The target is a Roadblock/LAMTOR2 domain-containing protein from Bacillariophycidae: MSTAHASGTIPTTVDNANLQELEDTVSRLASHKGVQSVMILNRAGDMLVSRQAGPEAAKFAKQLLETASAYLTSLSEDDEISFLQIRSKQHRELMIAPHEGYLLAVLKR

The starting design is an 84-residue minibinder: MSRRRRERIERAFSLLRAARATLAELAREGASEESLEQQLDIVIAFLAALIGRDPEFRRRAARFRAEASRELRRLVRERDRRRQ

Modelled complex:
């Protein structure tokens, strides 16, 4: 297996401007009433930016998305999750949005 | 150049439309107007940060935000009338 090129499978790097915007966005969103935690991961599961979210939450969000995606792919090869929303009886809401090799996950009530 | 940029913007609006559809279902299930608008804003902010400073995306996202907010508020008001 060559390590020379895997560029087709790796998302483009987030430049410094995008990373600063992600950080500012996460900070602002985490300060809103009801938002308990916010995180943005890459597809490898690395936490790029976060507030009030630890590595356990990141691992869970990634595994949940992967499991649901695998089921959809088993039904249709071309299918994929656009947006995932889970709401509990206690009105907590978990929101997961995959996009372009990144994953946003937000827990709120 | 133009094609790749346009495709990135179109994929972002695909996510936004999916989010709006999900939020509309949440409106019918009892989610508050404040929560729905916050979630809409969260997804838009996420996409804006990933796309970068793109005037076309910003203009279209603002229009989308206004239209989606009106629809979500309408759904919440209709739900609340039915529950009185």
């Amino acid at each position: 297996m060559s390590t020379a090129h895997a560029s087709g499978t790796i998302p483009t790097t987030v430049d410094n401007a995008n990373l600063q915007e992600l950080e500012d966005t996460v900070s602002r969103l985490a300060s809103h009433k009801g938002v308990q935690s916010v995180m943005i991961l890459n597809r490898a599961g690395d936490m790029l930016v976060s507030r009030q979210a630890g590595p356990e939450a990141a691992k869970f969000a990634k595994q949940l998305l992967e499991t649901a995606s695998a089921y959809l792919t088993s039904l249709s090869e071309d299918d994929e999750i656009s947006f995932l929303q889970i709401r509990s009886k206690q009105h907590r809401e978990l929101m997961i949005a995959p996009h372009e090799g990144y994953l946003l996950a937000v827990l709120k009530r | 150049m133009s094609r790749r940029r346009r495709e990135r913007i179109e994929r972002a609006f695909s996510l936004l439309r999916a989010a709006r559809a999900t939020l509309a279902e949440l409106a019918r299930e009892g989610a508050s107007e404040e929560s729905l608008e916050q979630q809409l804003d969260i997804v838009i902010a996420f996409l804006a940060a990933l796309i970068g400073r793109d005037p076309e995306f910003r203009r279209r996202a603002a229009r989308f935000r206004a239209e989606a907010s009106r629809e979500l508020r309408r759904l919440v008001r209709e739900r609340d009338r039915r529950r009185q």

Two binder helices lie across a target surface of strands (including Q85, E93, M95, A97 and L104), bordered by a helix (E21, L22, L29) and loops (F83, E100). All structures and binding effects here are computed, not measured. Each variant is built on the template, meaning the best design so far, and changes are always to the binder.

## Variant 1: Q39->T

Q39, in helix 2, hydrogen-bonds to target Q85 and E93 and packs against M95. Q39->T strengthens predicted binding and enters the template. Threonine keeps the M95 contact and bonds to target K108, as does the binder's S35 backbone. A shorter side chain may let the helix settle closer.

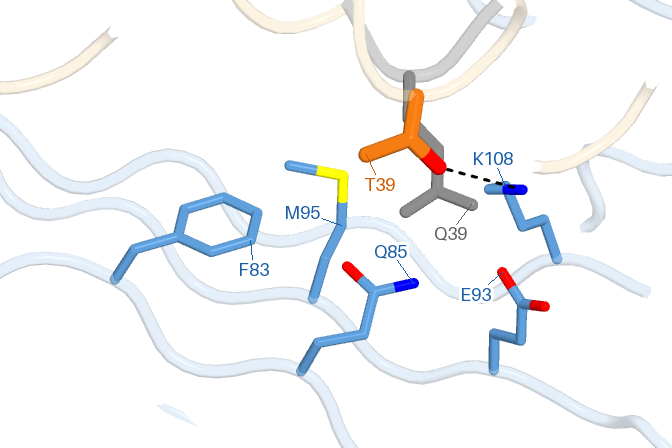
Q39->T near target Q85, E93, M95 and K108, with the old side chain gray, the new one orange and target residues blue. Dashes in these pictures mark polar contacts in a single prediction; some don't hold up in repeat predictions, and the text doesn't count them.

## Variant 2: A19->L and L26->Q

In helix 1, A19 touches target F83 and L26 touches target Q85. Together the changes are predicted to be roughly neutral, so the template stays. Q26 hydrogen-bonds to target Q85 and R87, and L19 still meets F83, but binder L15 and T22 lose that ring. Gains and losses may cancel.

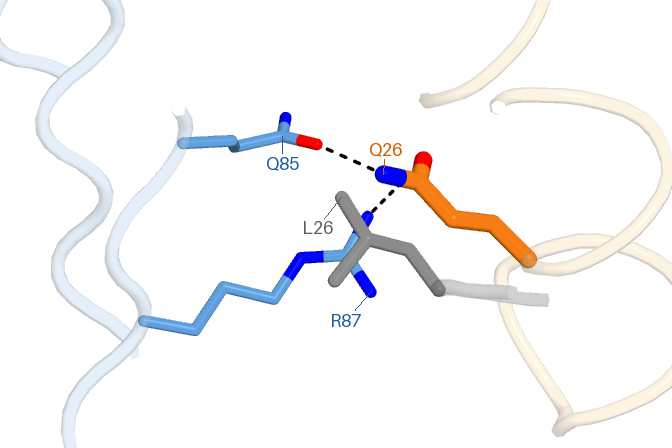
L26->Q beside target Q85 and R87.

## Variant 3: L15->V

L15, in helix 1, nestles against target F83, A97 and H99. In silico, valine should lower affinity sharply. No reliable bound arrangement emerges, perhaps because valine cannot reach across this patch.

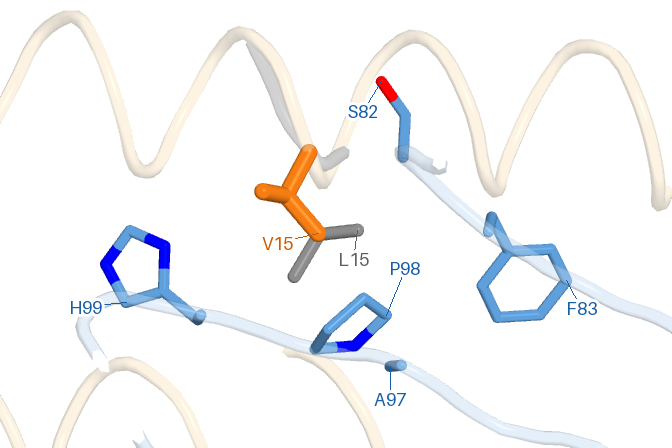
L15->V near target F83, A97 and H99.

## Variant 4: T22->V

Binder T22, in helix 1, rests on target F83. With valine, predicted recognition is poorer. V22 touches target F83 and Q85, while binder Q38 loses its hydrogen bond to target K108. The local contacts don't explain the drop.

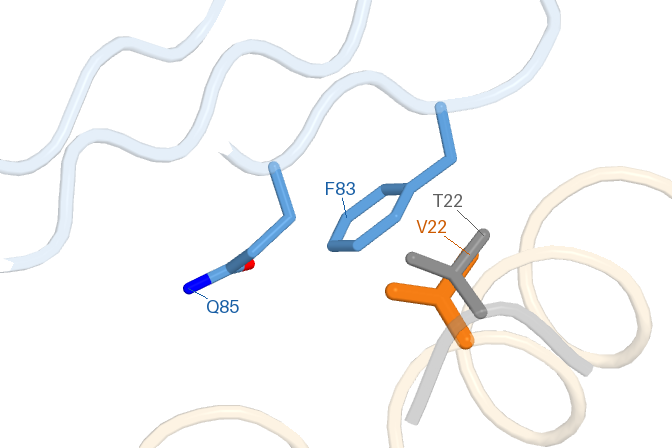
T22->V beside target F83 and Q85.

## Variant 5: L26->S

L26 leans on target Q85. Serine brings a computed gain in affinity and joins the template. S26 hydrogen-bonds to Q85, and binder E29 gains a salt bridge to target R87. A smaller residue probably suits this polar edge.

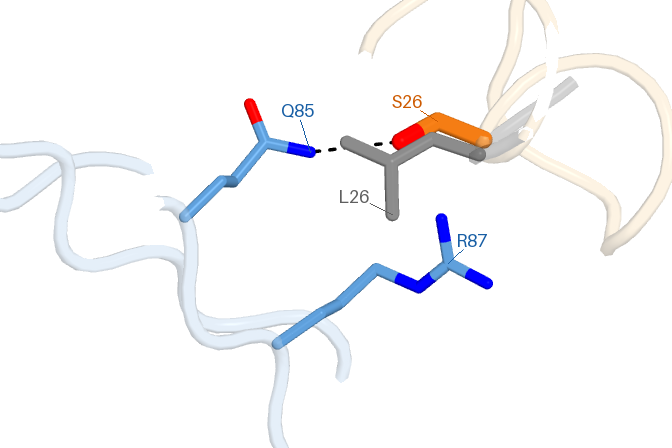
L26->S beside target Q85 and R87.

## Variant 6: A45->F

A45, in helix 2, only grazes target T25, R28 and L29. The binder with A45->F is predicted to underperform the template. The ring does pack against target L29, but may be too bulky to sit comfortably beside that helix.

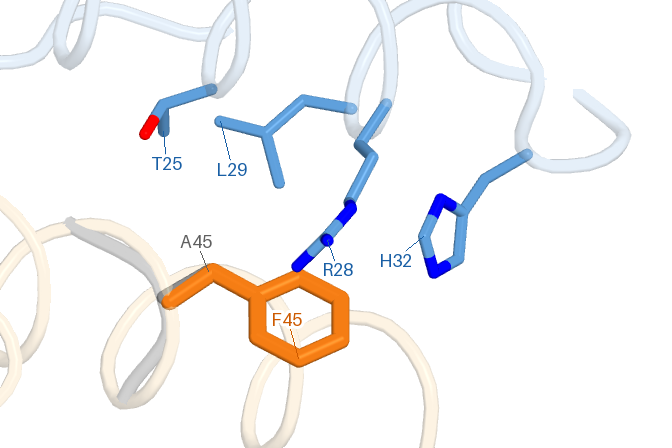
A45->F near target T25, R28 and L29.

## Variant 7: L15->I

The template's L15 contacts target F83, A97 and H99. L15->I greatly weakens modelled binding. I15 trades that patch for target S82. Isoleucine is leucine's size but, like valine, branches next to the backbone, so shape seems to matter here.

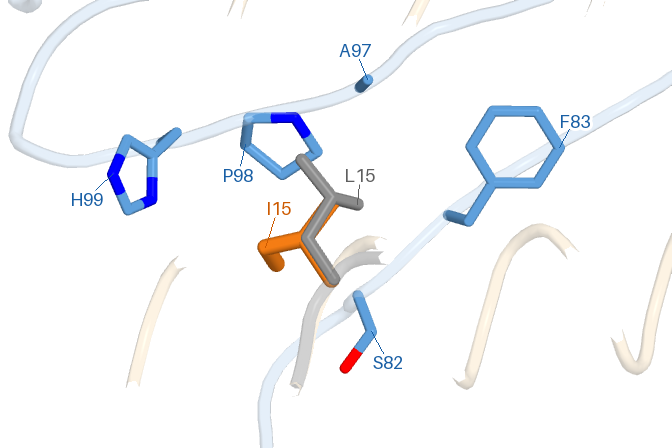
L15->I near target S82, F83, A97 and H99.

## Variant 8: A49->L

A49, in helix 2, sits against target E21 and L22. Leucine is predicted to be very detrimental. It touches only target L22, and binder I42 loses target M95, suggesting that the added bulk levers helix 2 out of position.

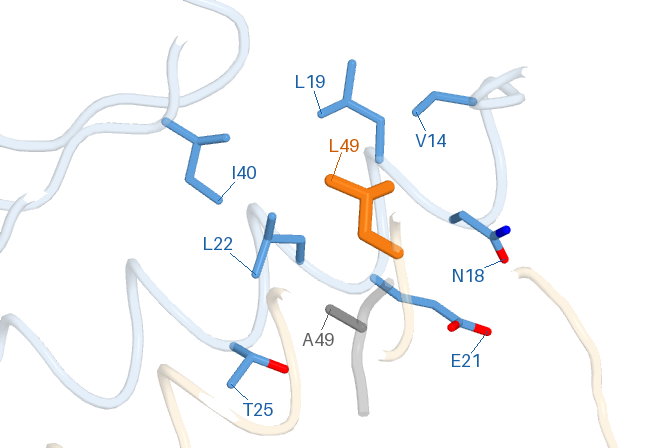
A49->L near target E21, L22 and T25.

## Variant 9: A19->L and L50->V

A19 meets target F83, while L50, in helix 2, lies on target H99 and Y102. In silico, the pair should lower affinity. V50 keeps only Y102, and binder L15 loses target F83 and A97, as in the earlier variant containing L19. Either change could be responsible.

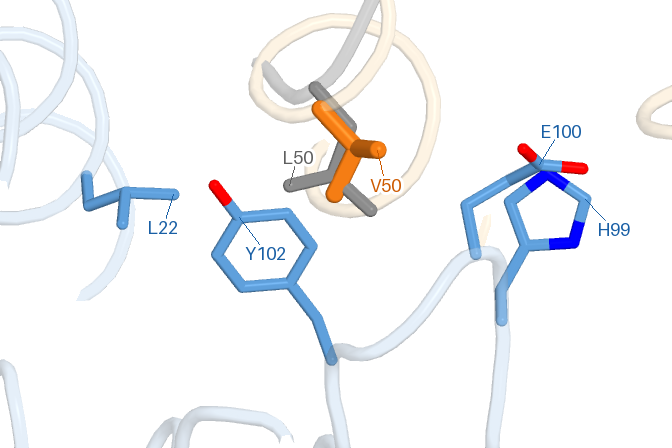
L50->V near target H99 and Y102.

## Variant 10: V43->A

V43, in helix 2, packs against target F83. With alanine, predicted recognition is much poorer. A43 merely brushes target M95, and binder L15 loses target F83 and A97. Valine probably supports the whole hydrophobic cluster around that ring.

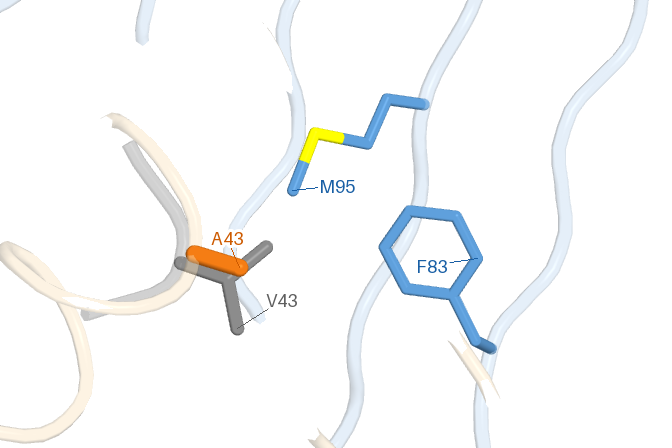
V43->A near target F83 and M95.

## Variant 11: R11->W and L23->F

In helix 1, R11 forms a salt bridge with target E100, and L23 scarcely reaches target Q85. The variant shows a large computed loss in affinity. With no dependable model of the complex, the lost charge and the added bulk are both possible causes.

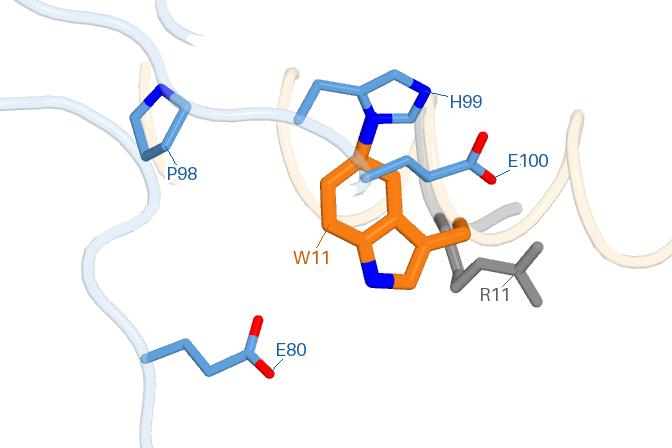
R11->W near target H99 and E100.

## Variant 12: T39->F

T39 touches target M95 and hydrogen-bonds to target K108. The binder with T39->F is predicted to fall far below the template. The ring lies against target E93, M95 and K108, but neither it nor the binder's S35 backbone bonds to K108. It likely crowds this partly charged spot.

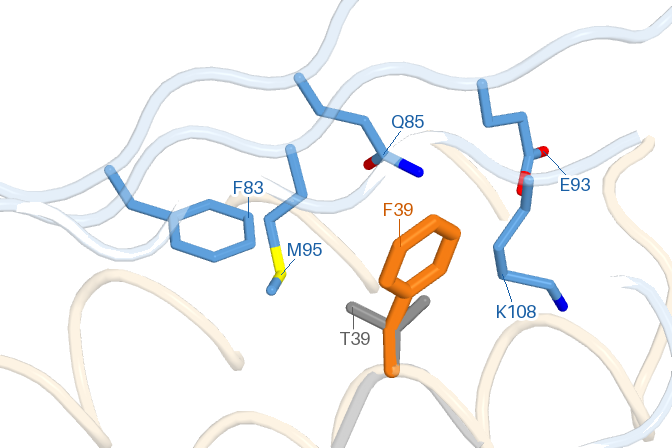
T39->F among target E93, M95 and K108.

## Variant 13: F46->Y

F46, in helix 2, sits among target I40, H99, Y102 and L104. F46->Y leaves predicted binding about as is, and the template keeps phenylalanine. The hydroxyl bonds to the target backbone at A97 and L104, which may only repay the cost of burying it.

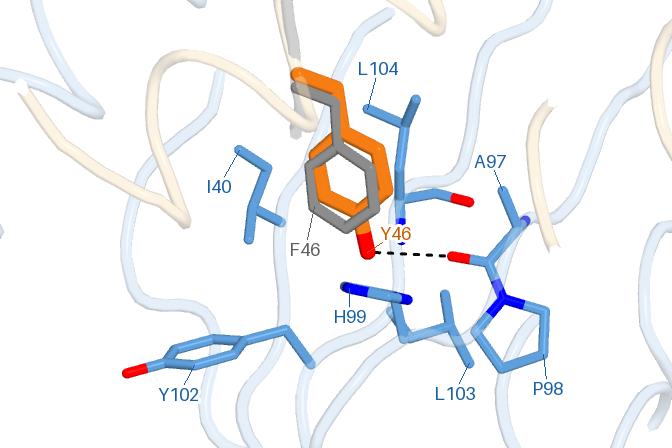
F46->Y among target I40, A97, H99, Y102 and L104.

## Variant 14: R11->A

R11 lies along target E100 and pairs with its charge. Alanine is predicted to be detrimental. A11 hardly touches target H99, and binder R8 takes over the salt bridge, apparently without fully compensating.

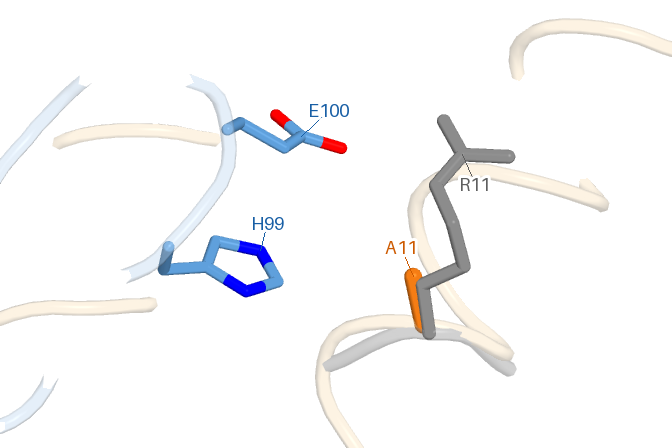
R11->A near target H99 and E100.

## Variant 15: I42->K and L50->F

In helix 2, I42 contacts target L29, M95 and V106, and L50 contacts target H99 and Y102. In silico, the pair should lower affinity severely. No convincing complex forms. Lysine would put a charge among nonpolar side chains and phenylalanine might crowd its neighbors, but their effects cannot be separated.

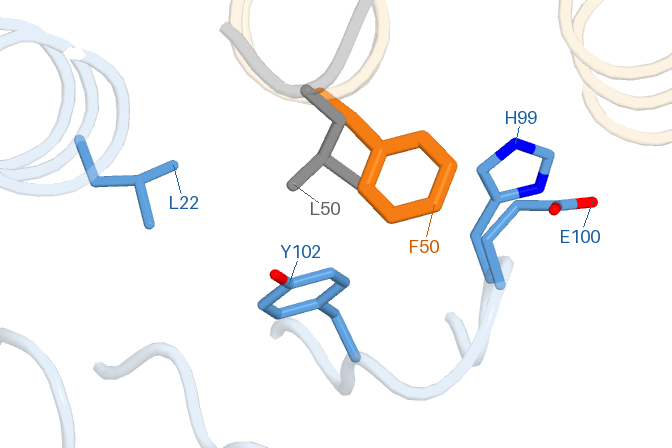
L50->F near target H99 and Y102, with the variant laid onto the earlier design's pose.

## Variant 16: A12->T

A12, in helix 1, is at the fringe of target H99. With threonine, predicted recognition is poorer. T12 makes no firmer contact, while binder L15 loses target A97. Branching near the backbone may disturb the neighboring packing.

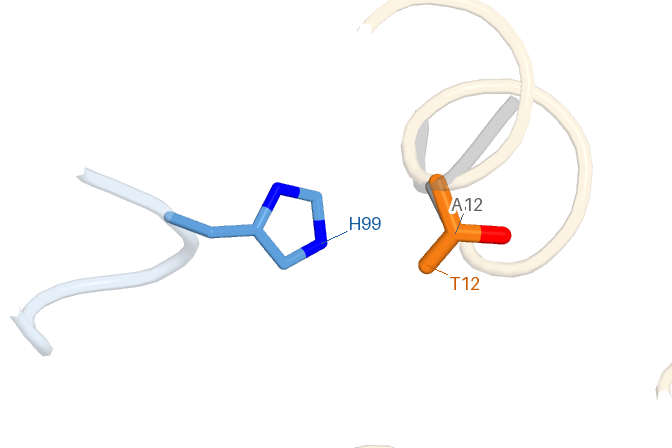
A12->T beside target H99.

## Variant 17: Q38->I and L50->D

Q38, in helix 2, hydrogen-bonds to target K108 and the backbone of target K33, while L50 covers target H99 and Y102. The variant shows a steep computed loss in affinity and has no trustworthy bound structure. Isoleucine cannot make those bonds, and aspartate replaces nonpolar packing with a charge, so both are suspects.

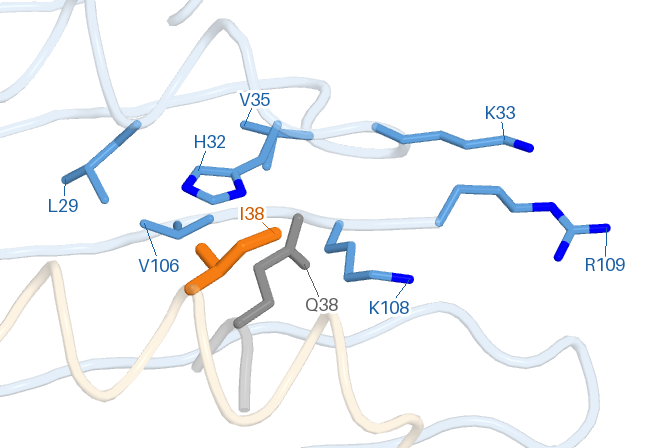
Q38->I near target H32, K33 and K108.

## Variant 18: A12->H and R53->N

A12 barely reaches target H99, and R53, in the loop after helix 2, has no stable target contact in the template. This variant is predicted to outbind the template and replaces it. H12 hydrogen-bonds to target H99, N53 bonds to target E21, and R8 relieves R11 as the partner of target E100. The new bonds plausibly secure the rim, though neither change is tested alone.

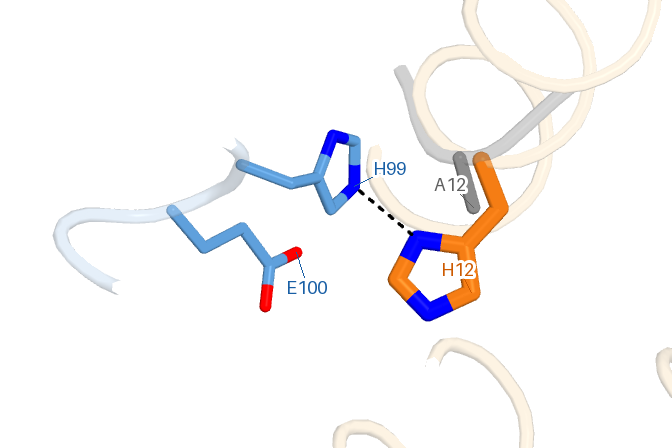
A12->H beside target H99 and E100.

## Variant 19: S26->P

S26 hydrogen-bonds to target Q85. S26->P leaves predicted binding roughly unchanged, so serine stays. Proline packs against target R87, binder T22 picks up a bond to Q85, and T39 loses its bond to target K108. Small size may matter more at 26 than the hydroxyl.

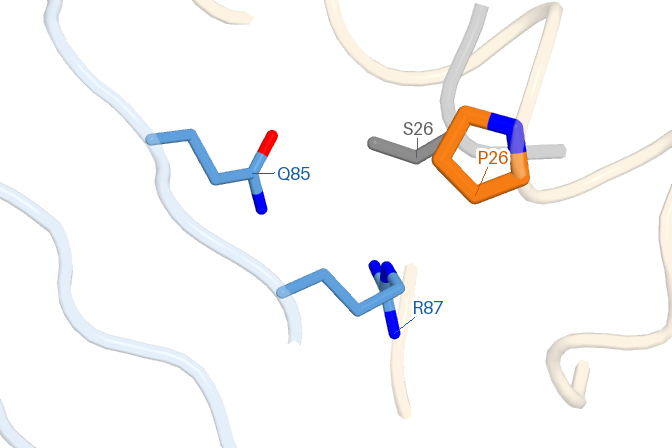
S26->P beside target Q85 and R87.

## What this target wants

The best design carries A12->H, L26->S, Q39->T and R53->N, and is predicted to bind far better than the start, with a confidently modelled interface: MSRRRRERIERHFSLLRAARATLAESAREGASEESLEQTLDIVIAFLAALIGNDPEFRRRAARFRAEASRELRRLVRERDRRRQ

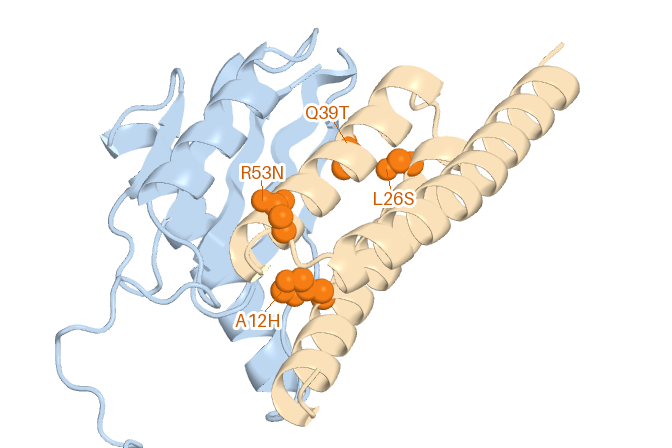
The final complex, with the target pale blue, the binder pale orange and side chains that differ from the start as orange spheres.

The predictions favor a closely fitted hydrophobic center. Binder L15 and V43 hold target F83, with leucine much preferred to valine or isoleucine at 15, and valine to alanine at 43. Position 46 takes phenylalanine or tyrosine against target I40, H99 and L104. Binder I42 and L50 extend this surface and look worth keeping, though they are only changed in pairs.

Around that center, the predictions favor modest polar side chains: threonine at 39 alongside S35 and Q38, all facing target K108, and serine at 26 facing target Q85, where proline is also tolerated. Arginine pairs with target E100, and H12 and N53, favored as a pair, reach target H99 and E21.

The models argue against bulk at binder positions 39, 45 and 49, threonine at 12, valine at 22 and alanine at 11. Adding hydrophobic surface does not by itself improve predicted binding at this site.